# Shaping a helical minibinder against a Pvc16 N-terminal domain-containing protein

The target is a Pvc16 N-terminal domain-containing protein from Actinomycetes, and the sequence used may be one domain of it.

Target sequence: MIHEIDEALRRILRGGALPEGTGEVVFEAPTRDWAARRNTPTLNAYLYDIREDVARRERGSYAERDANGVVLRRRQPPRWFRLSYLLTAWTSRPEDEHRLLSGVLACLLPHEMLPQEHVPRALDAYKVALPITVAVPPAESRSLADIWSALGGELKPSLDVVITTPFPVTPVYPVAPPVTEGVITVRGRDGVPDDAKPRLMRTPQEGGSR

Starting minibinder, 75 residues: SLEALERRLQRLMRRAARVRRAMRRKGGYKSPKLIEELVEVMEEIWSAMDEIRAEKKKERGSGKGSKDKKKKKSS

Backbone model:
């Protein structure tokens, strides 16, 4: 899954922010040694944090049914994760780096959701949209300085991009023969996600305190 | 000074947050004016970050001493 999200991000950045036939998108730790080896314009999307989005956690289970409505399996709701990427631009001139980052920002800002053509096919069964958020760096530069210090580099201009994705789940357990629906819970009430489209992707990665 | 630069960065971050809040209103995320405004604010933020980095390097150079003698690239 992570690799497929990386590839989706690569396609978006390649198409929207890099000149045709020039530059690359990579997913590496921007260490001092790595940076010294750059010899072409590079957008680097370093995945620095993966956290479960517990606010999206659903309870219960989904009934998977055959054509006759008979329950075949029950599976757990998907668990959602926030993938945080530190985007940096690496060119021979600092003004060119700002230009690349501006292009990335302009390219990503119009989207609240990952464009559907870039959603990994492994997620088609969930019929979900993947939130994408471009965040300014935290006001406390110490967090960024800690990340850069751990990488052996210097603080530099960056964009923080968060993609929220479900992880695919296979059927978790076999189902006993069908019982009266609602014997434990009202079917369709507790175990069925409302999934009214959550255009309300409030800023779960920020917590809204900014 | 470093403090002045950091205060400027904080003001810019608050301005960016206001623009992002406006973009979250219905249809706002597709507004060319709001996108341009956020891009401009972010460019100022990146400039401030570069200035802060240069100022911290200057302060470390004073403490290490080796930066004073290599002050130019004309060597």
């Amino acid at each position: 899954m992570i690799h497929e999200i990386d590839e989706a991000l690569r396609r978006i950045l390649r198409g929207g922010a890099l000149p045709e036939g020039t530059g690359e998108v990579v997913f590496e730790a921007p260490t001092r040694d790595w940076a010294a080896r750059r010899n072409t314009p590079t957008l680097n999307a370093y995945l620095y944090d993966i956290r479960e989005d517990v606010a999206r956690r659903e309870r219960g289970s989904y009934a998977e049914r055959d054509a006759n409505g008979v329950v075949l399996r029950r599976r757990q709701p998907p668990r959602w994760f926030r993938l945080s990427y530190l985007l940096t631009a690496w060119t021979s001139r600092p003004e060119d780096e700002h230009r690349l980052l501006s292009g990335v920002l302009a390219c990503l800002l119009p989207h609240e959701m990952l464009p559907q053509e870039h959603v990994p096919r492994a997620l088609d069964a969930y019929k979900v949209a993947l939130p994408i958020t471009v965040a300014v760096p935290p006001a406390e530069s110490r967090s960024l300085a800690d990340i850069w210090s751990a990488l052996g580099g210097e603080l530099k201009p960056s964009l923080d991009v968060v993609i929220t994705t479900p992880f695919p789940v296979t059927p978790v357990y076999p189902v006993a023969p069908p019982v009266t629906e609602g014997v434990i819970t009202v079917r369709g009430r507790d175990g069925v996600p409302d999934d009214a489209k959550p255009r309300l992707m409030r800023t779960p990665q920020e917590g809204g305190s900014r | 000074s470093l403090e002045a630069l950091e205060r400027r960065l904080q003001r810019l971050m608050r301005r960016a947050a206001r623009v992002r809040r406006a973009m979250r209103r219905k249809g706002g995320y597709k507004s060319p004016k709001l996108i341009e405004e956020l891009v401009e604010v972010m460019e100022e933020i990146w400039s401030a970050m570069d200035e802060i980095r240069a100022e911290k390097k200057k302060e470390r150079g004073s403490g290490k001493g080796s930066k004073d003698k290599k002050k130019k690239k004309s060597s």

The site on the target combines helical residues, including His98, Ser102, Leu105 and Leu109, with loop and strand residues around Pro110, Val134 to Pro138, and Glu154 to Leu159. All structures and outcomes here come from computation, and none was measured experimentally. Each round changes the baseline, meaning the best design so far, and is compared with it.

Round 1. The binder's Met23, in helix 1, rests on target Leu109, and its loop residue Tyr29 lies against Pro110 and Glu112. What do M23L and Y29H do together?

Prediction: The modelled interaction gets stronger, and both changes enter the baseline. Leu23 only grazes target Leu109, His29 only grazes Pro110, and binder Trp46 loses a hydrogen bond to the backbone of target Ser158. These lighter contacts do not explain the gain.

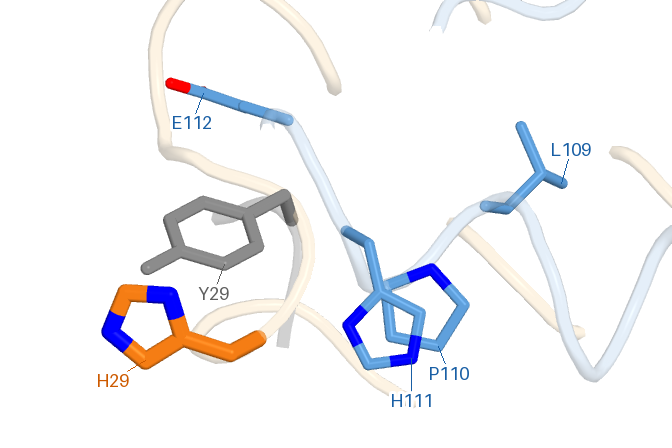
Y29H beside target Leu109, Pro110, His111 and Glu112, with the old side chain gray, the new one orange and target residues blue. Dashes in these pictures mark polar contacts in a single prediction; a bond that most other predictions lack is treated as absent in the text.

Round 2. Met42, in binder helix 2, contacts target Leu105 and Val136. How does M42E fare?

Prediction: Predicted binding is far weaker, and no reliable pose emerges. The likely reason is that a carboxylate must shed water to sit among these hydrocarbon side chains, which offer no polar partner in return.

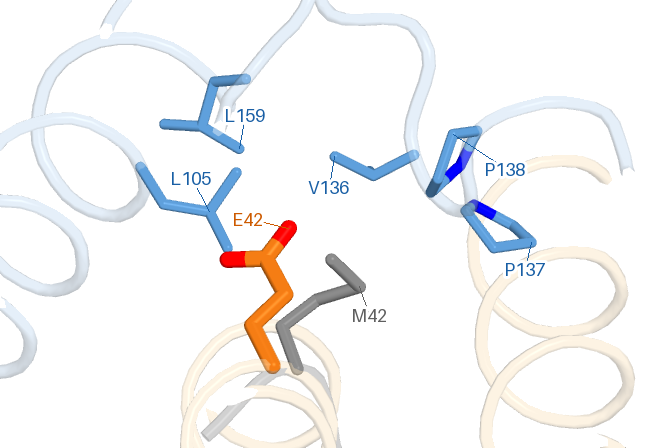
M42E near target Leu105 and Val136.

Round 3. In binder helix 2, Ile35 leans on target Leu109 and Pro110, while Glu43 hydrogen-bonds to target Ser102. What follows from I35L with E43W?

Prediction: The modelled interaction gets much weaker, and the binder cannot be placed with confidence. A bulky indole may suit the polar contact poorly, or leucine's different branching may spoil the fit. Neither change is tested alone, and both are discarded.

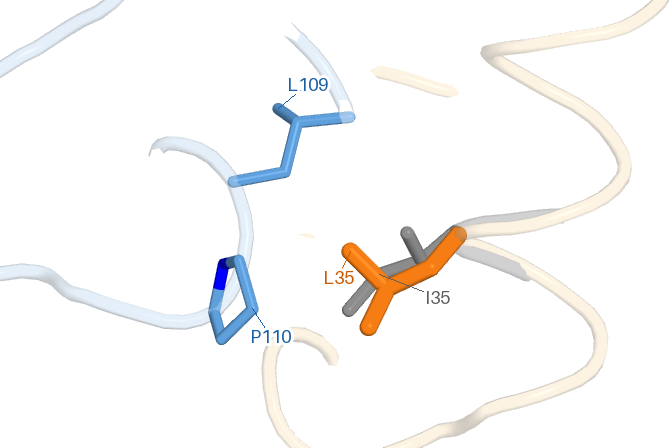
I35L beside target Leu109 and Pro110.

Round 4. Asp50, in binder helix 2, hydrogen-bonds to target His98 and touches Pro157. What is the effect of D50Y?

Prediction: Predicted binding is weaker, so Asp50 stays. The tyrosine contacts target Pro94, His98 and Pro157 and hydrogen-bonds to Glu97, but the bond to His98 is gone. A short carboxylate paired with that histidine may be worth more than the ring's wider reach.

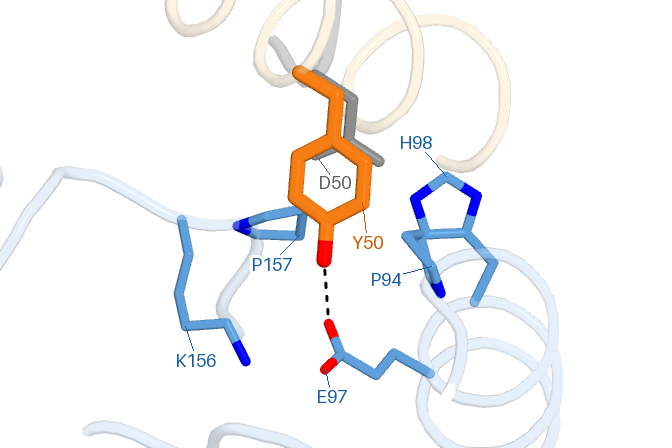
D50Y among target Pro94, Glu97, His98 and Pro157.

Round 5. Ser74, in the binder's C-terminal tail, has no lasting contact with the target. Does S74N matter?

Prediction: The modelled interaction is about the same, and the baseline keeps serine. Asparagine finds no steady partner either, as might be expected when one small polar residue replaces another away from the interface.

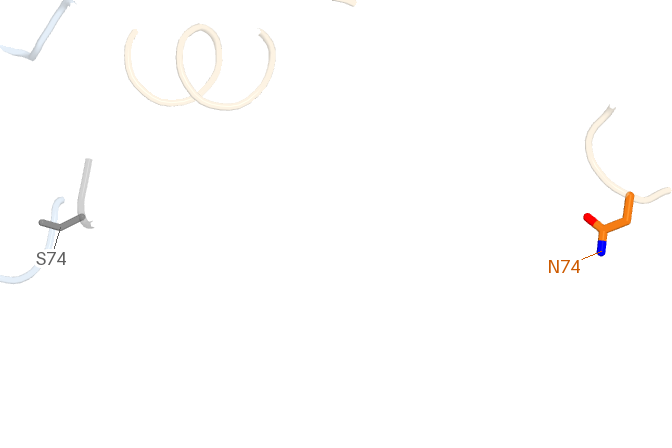
S74N, with no target residue near enough to be drawn.

Round 6. Leu38, in binder helix 2, sits against target Leu109 and Val136. What happens with L38R?

Prediction: Predicted binding is far weaker, with no trustworthy pose, and the change is dropped. As at binder position 42, the probable cost is a charge placed against a nonpolar patch.

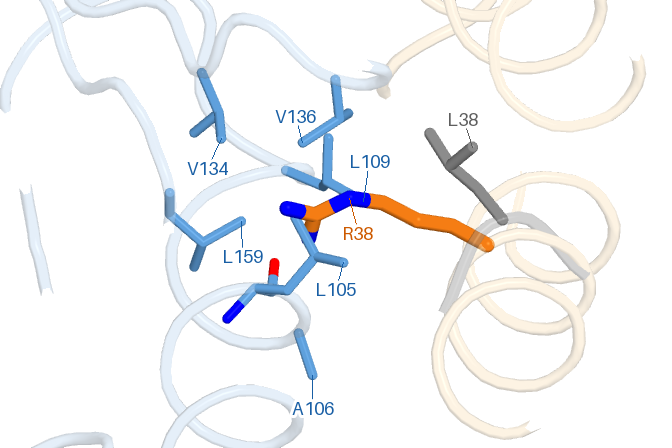
L38R near target Leu105, Leu109 and Val136.

Round 7. The binder's loop residue Gly28 brushes target Leu109 and Pro110, and its Ile35 rests on both. Its Gln10 (helix 1) and Ser75 (tail) make no steady contact. How do Q10H, G28K, I35L and S75Q fare together?

Prediction: The modelled interaction gets weaker, and none is kept. Lys28 reaches target Glu112, Leu35 retains only Leu109, and His10 and Gln75 remain unengaged. Binder Val39 loses target Ser102, though Trp46 regains its bond to Ser158. Reduced packing around Pro110 may contribute, but no single change can be blamed.

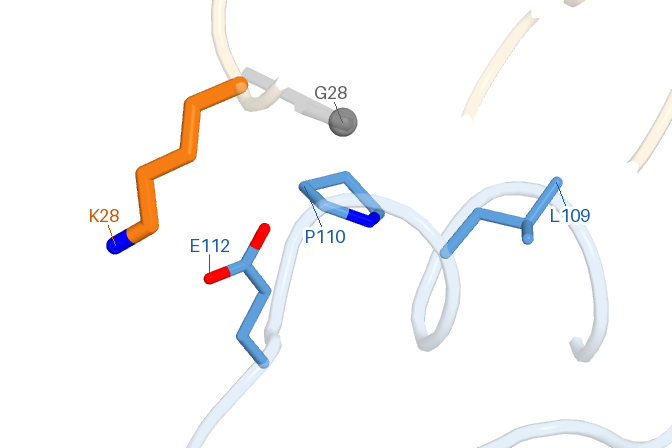
G28K beside target Leu109, Pro110 and Glu112.

Round 8. Trp46, in binder helix 2, nestles among target His98, Leu101, Ser102, Pro157 and Leu159. What does W46Y do?

Prediction: Predicted binding is much weaker and the pose becomes uncertain, so Trp46 remains. Tyrosine is also aromatic, but its single ring probably cannot fill the space between the target's helix and its Pro157 to Leu159 segment as the larger indole does.

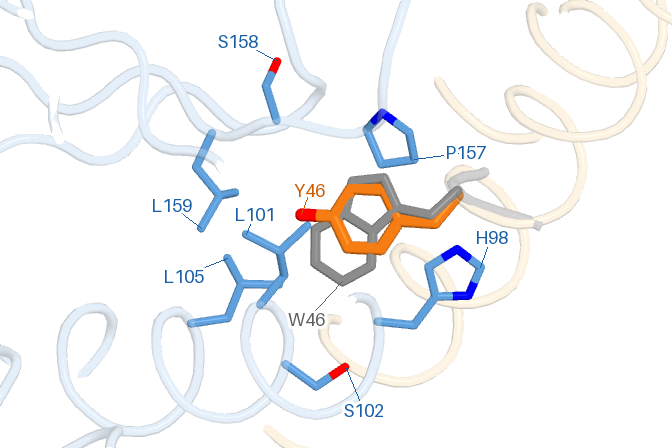
W46Y among target His98, Leu101, Ser102, Pro157 and Leu159.

Round 9. Val39, in binder helix 2, touches target Ser102, Leu105 and Ala106. What comes of V39I?

Prediction: Predicted binding is stronger, and Ile39 joins the baseline. It meets the same target residues, while binder Trp46 now also reaches Leu105. The extra carbon plausibly tightens the packing while preserving valine's branch next to the backbone.

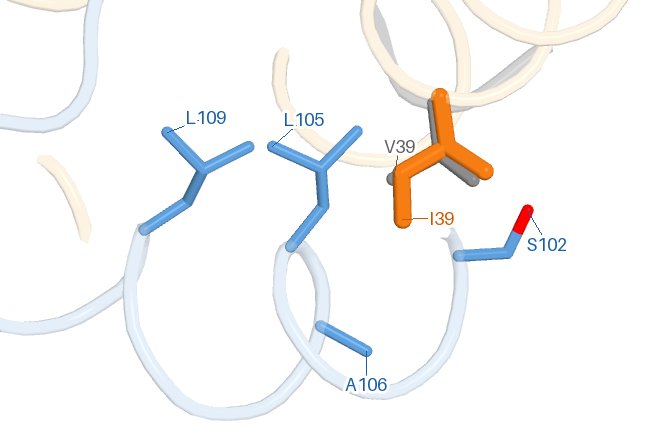
V39I beside target Ser102, Leu105 and Ala106.

Round 10. In binder helix 1, Met13 contacts target Pro137, Pro138 and Ala139, and Arg20 hydrogen-bonds to the backbone of target Val134. In helix 2, Leu38 touches target Leu109, and Lys57 has no steady partner. What results from M13W, R20H, L38Y and K57R?

Prediction: The modelled interaction gets stronger, and all four carry forward. Trp13 lies on target Pro137 and Pro138, and His20 on Val136 and Pro137. Tyr38 keeps Leu109 and adds Pro137 and a hydrogen bond to the Ala135 backbone, while Arg57 forms a salt bridge with target Glu154. Binder His29 gains target Glu112 but loses a backbone hydrogen bond with Pro110, and binder Met42 loses Val136. Aromatic rings often pack well against proline, which may explain the gain, although the credit cannot be divided.

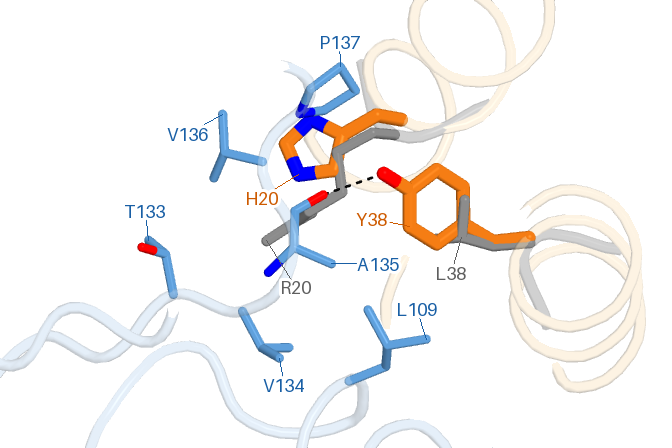
L38Y and R20H near target Leu109, Val134, Ala135, Val136 and Pro137.

Round 11. Binder Trp13 covers target Pro137 and Pro138, and binder Trp46 occupies the pocket bounded by His98, Leu105, Pro157 and their neighbours. How does W13M with W46N turn out?

Prediction: The modelled interaction gets far weaker, leaving no dependable pose, and both tryptophans stay. Earlier baselines accommodated Met13, so suspicion falls mainly on the small, polar Asn46, which would leave even more space empty than tyrosine.

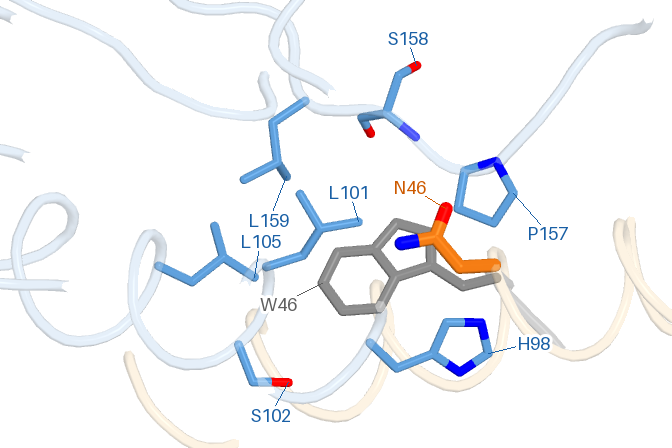
W46N among target His98, Leu101, Leu105, Pro157 and Leu159.

Round 12. Binder His20 rests on target Val136 and Pro137, and binder Ile39 on Ser102, Leu105 and Ala106. What do H20N and I39M bring?

Prediction: Predicted binding is much weaker, and the baseline stands. Met39 keeps isoleucine's neighbours, while Asn20 trades ring packing for a hydrogen bond to the target's Val134 backbone. Binder Tyr38 loses Pro137 and its Ala135 bond, and Trp13 loses Pro138, though they pick up target Leu105 and Val136 respectively. Binder Glu43 gains a bond to target His98. A disturbed aromatic cluster, methionine's flexibility or both could be responsible.

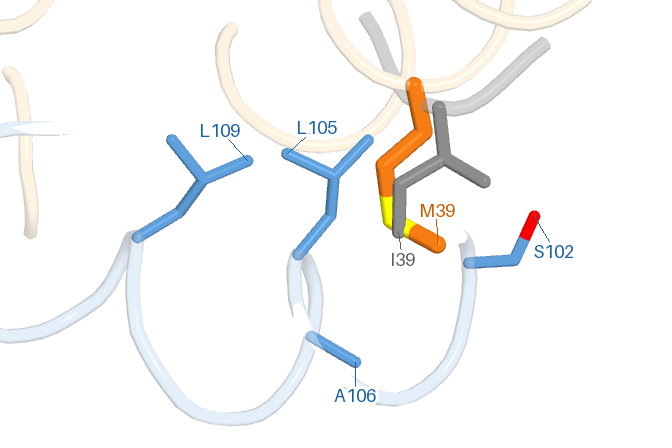
I39M beside target Ser102, Leu105 and Ala106.

Round 13. Binder His29 contacts target Pro110 and Glu112, and Ile39 still meets Ser102, Leu105 and Ala106. What happens when H29Y and I39V restore the starting residues?

Prediction: The modelled interaction gets weaker, so neither is adopted. Tyr29 adds target Leu109, but Val39 loses Ser102, and binder Trp46 loses Leu105 while recovering its Ser158 bond. This echoes round 9 in reverse, suggesting that the shorter valine accounts for at least part of the loss.

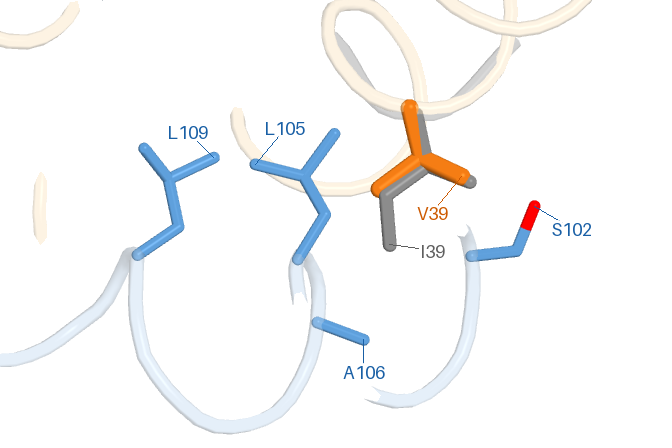
I39V beside target Ser102, Leu105 and Ala106.

Round 14. Arg57, in binder helix 2, forms a salt bridge with target Glu154. What does the charge reversal R57E do?

Prediction: Predicted binding is essentially unchanged, and Arg57 is retained. Glu57 has no steady contact, and binder Trp46 regains its bond to target Ser158. The bridge seems to add little, perhaps because water screens it or because binder Arg60 also pairs with Glu154.

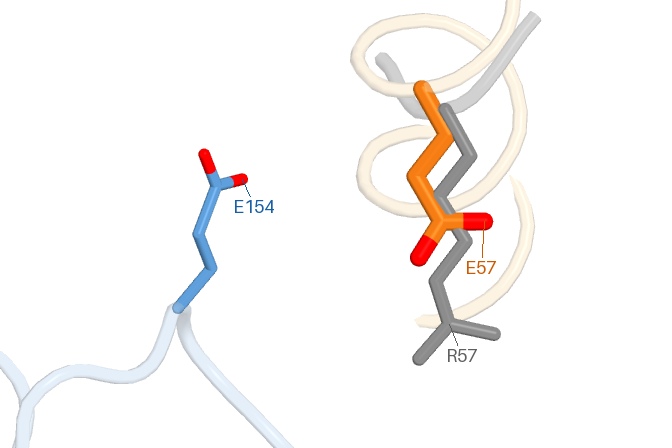
R57E near target Glu154.

Round 15. Leu23, in binder helix 1, makes only glancing contact with target Leu109. How does L23W compare?

Prediction: Predicted binding is weaker, and leucine stays. Trp23 does settle against Leu109, but binder Ile39 loses target Ser102 and binder Arg53 loses target Lys156. The large ring may nudge helix 2 out of its best fit.

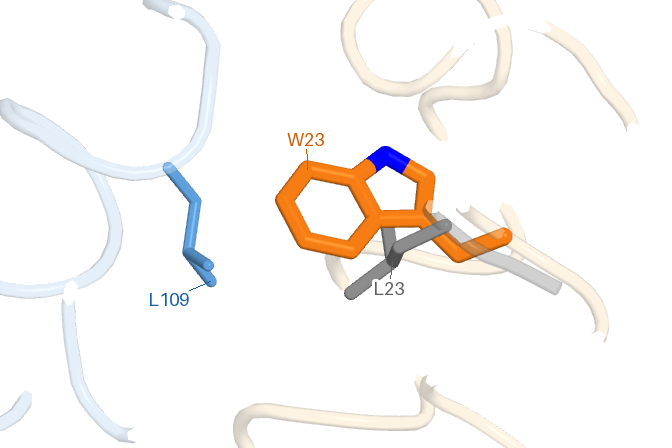
L23W beside target Leu109.

Round 16. Binder Leu23 skims target Leu109, and Arg60, in helix 2, pairs with target Glu154. What is the result of L23H with R60H?

Prediction: The modelled interaction gets weaker, and both changes are set aside. His23 presses on Leu109 and binder Tyr38 gains packing with target Ala135, but His60 has no steady partner. The cost could lie in the lost salt bridge, in another ring at position 23, or in both.

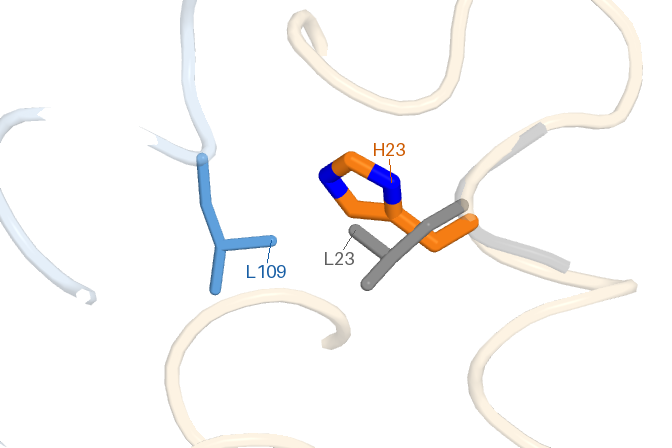
L23H beside target Leu109.

The best design overall is the one from round 10, carrying M13W, R20H, M23L, Y29H, L38Y, V39I and K57R. Its predicted binding is far stronger than that of the starting design, and its interface is modelled with confidence.

Final sequence: SLEALERRLQRLWRRAARVHRALRRKGGHKSPKLIEEYIEVMEEIWSAMDEIRAEKRKERGSGKGSKDKKKKKSS

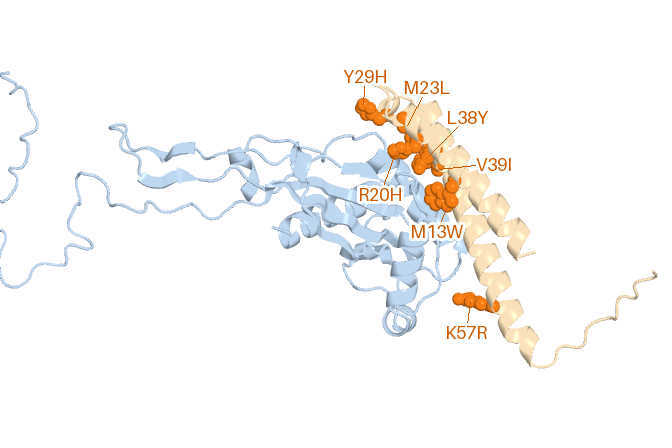
The final complex, with the target pale blue, the binder pale orange and side chains that differ from the start as orange spheres.

The predictions favor a binder whose second helix presents a closely fitted, largely nonpolar face. Tryptophan at position 46 spans the space between the target's helix and Pro157, isoleucine at 39 does better than valine against Ser102, Leu105 and Ala106, and methionine at 42 covers Leu105. Binder Asp50 is preferred to tyrosine beside target His98. Aromatic residues at binder positions 13, 20 and 38 are favored as a group around target Pro137. Support for the binder's Leu23 and His29 pair, and for keeping Ile35 and Glu43, also comes mainly from combined changes.

The predictions argue against burying charge at binder positions 38 or 42, shrinking residue 46, or placing a bulky ring at 23. The salt bridge from position 57 appears dispensable, and a side chain that touches more of the target can still lower predicted affinity.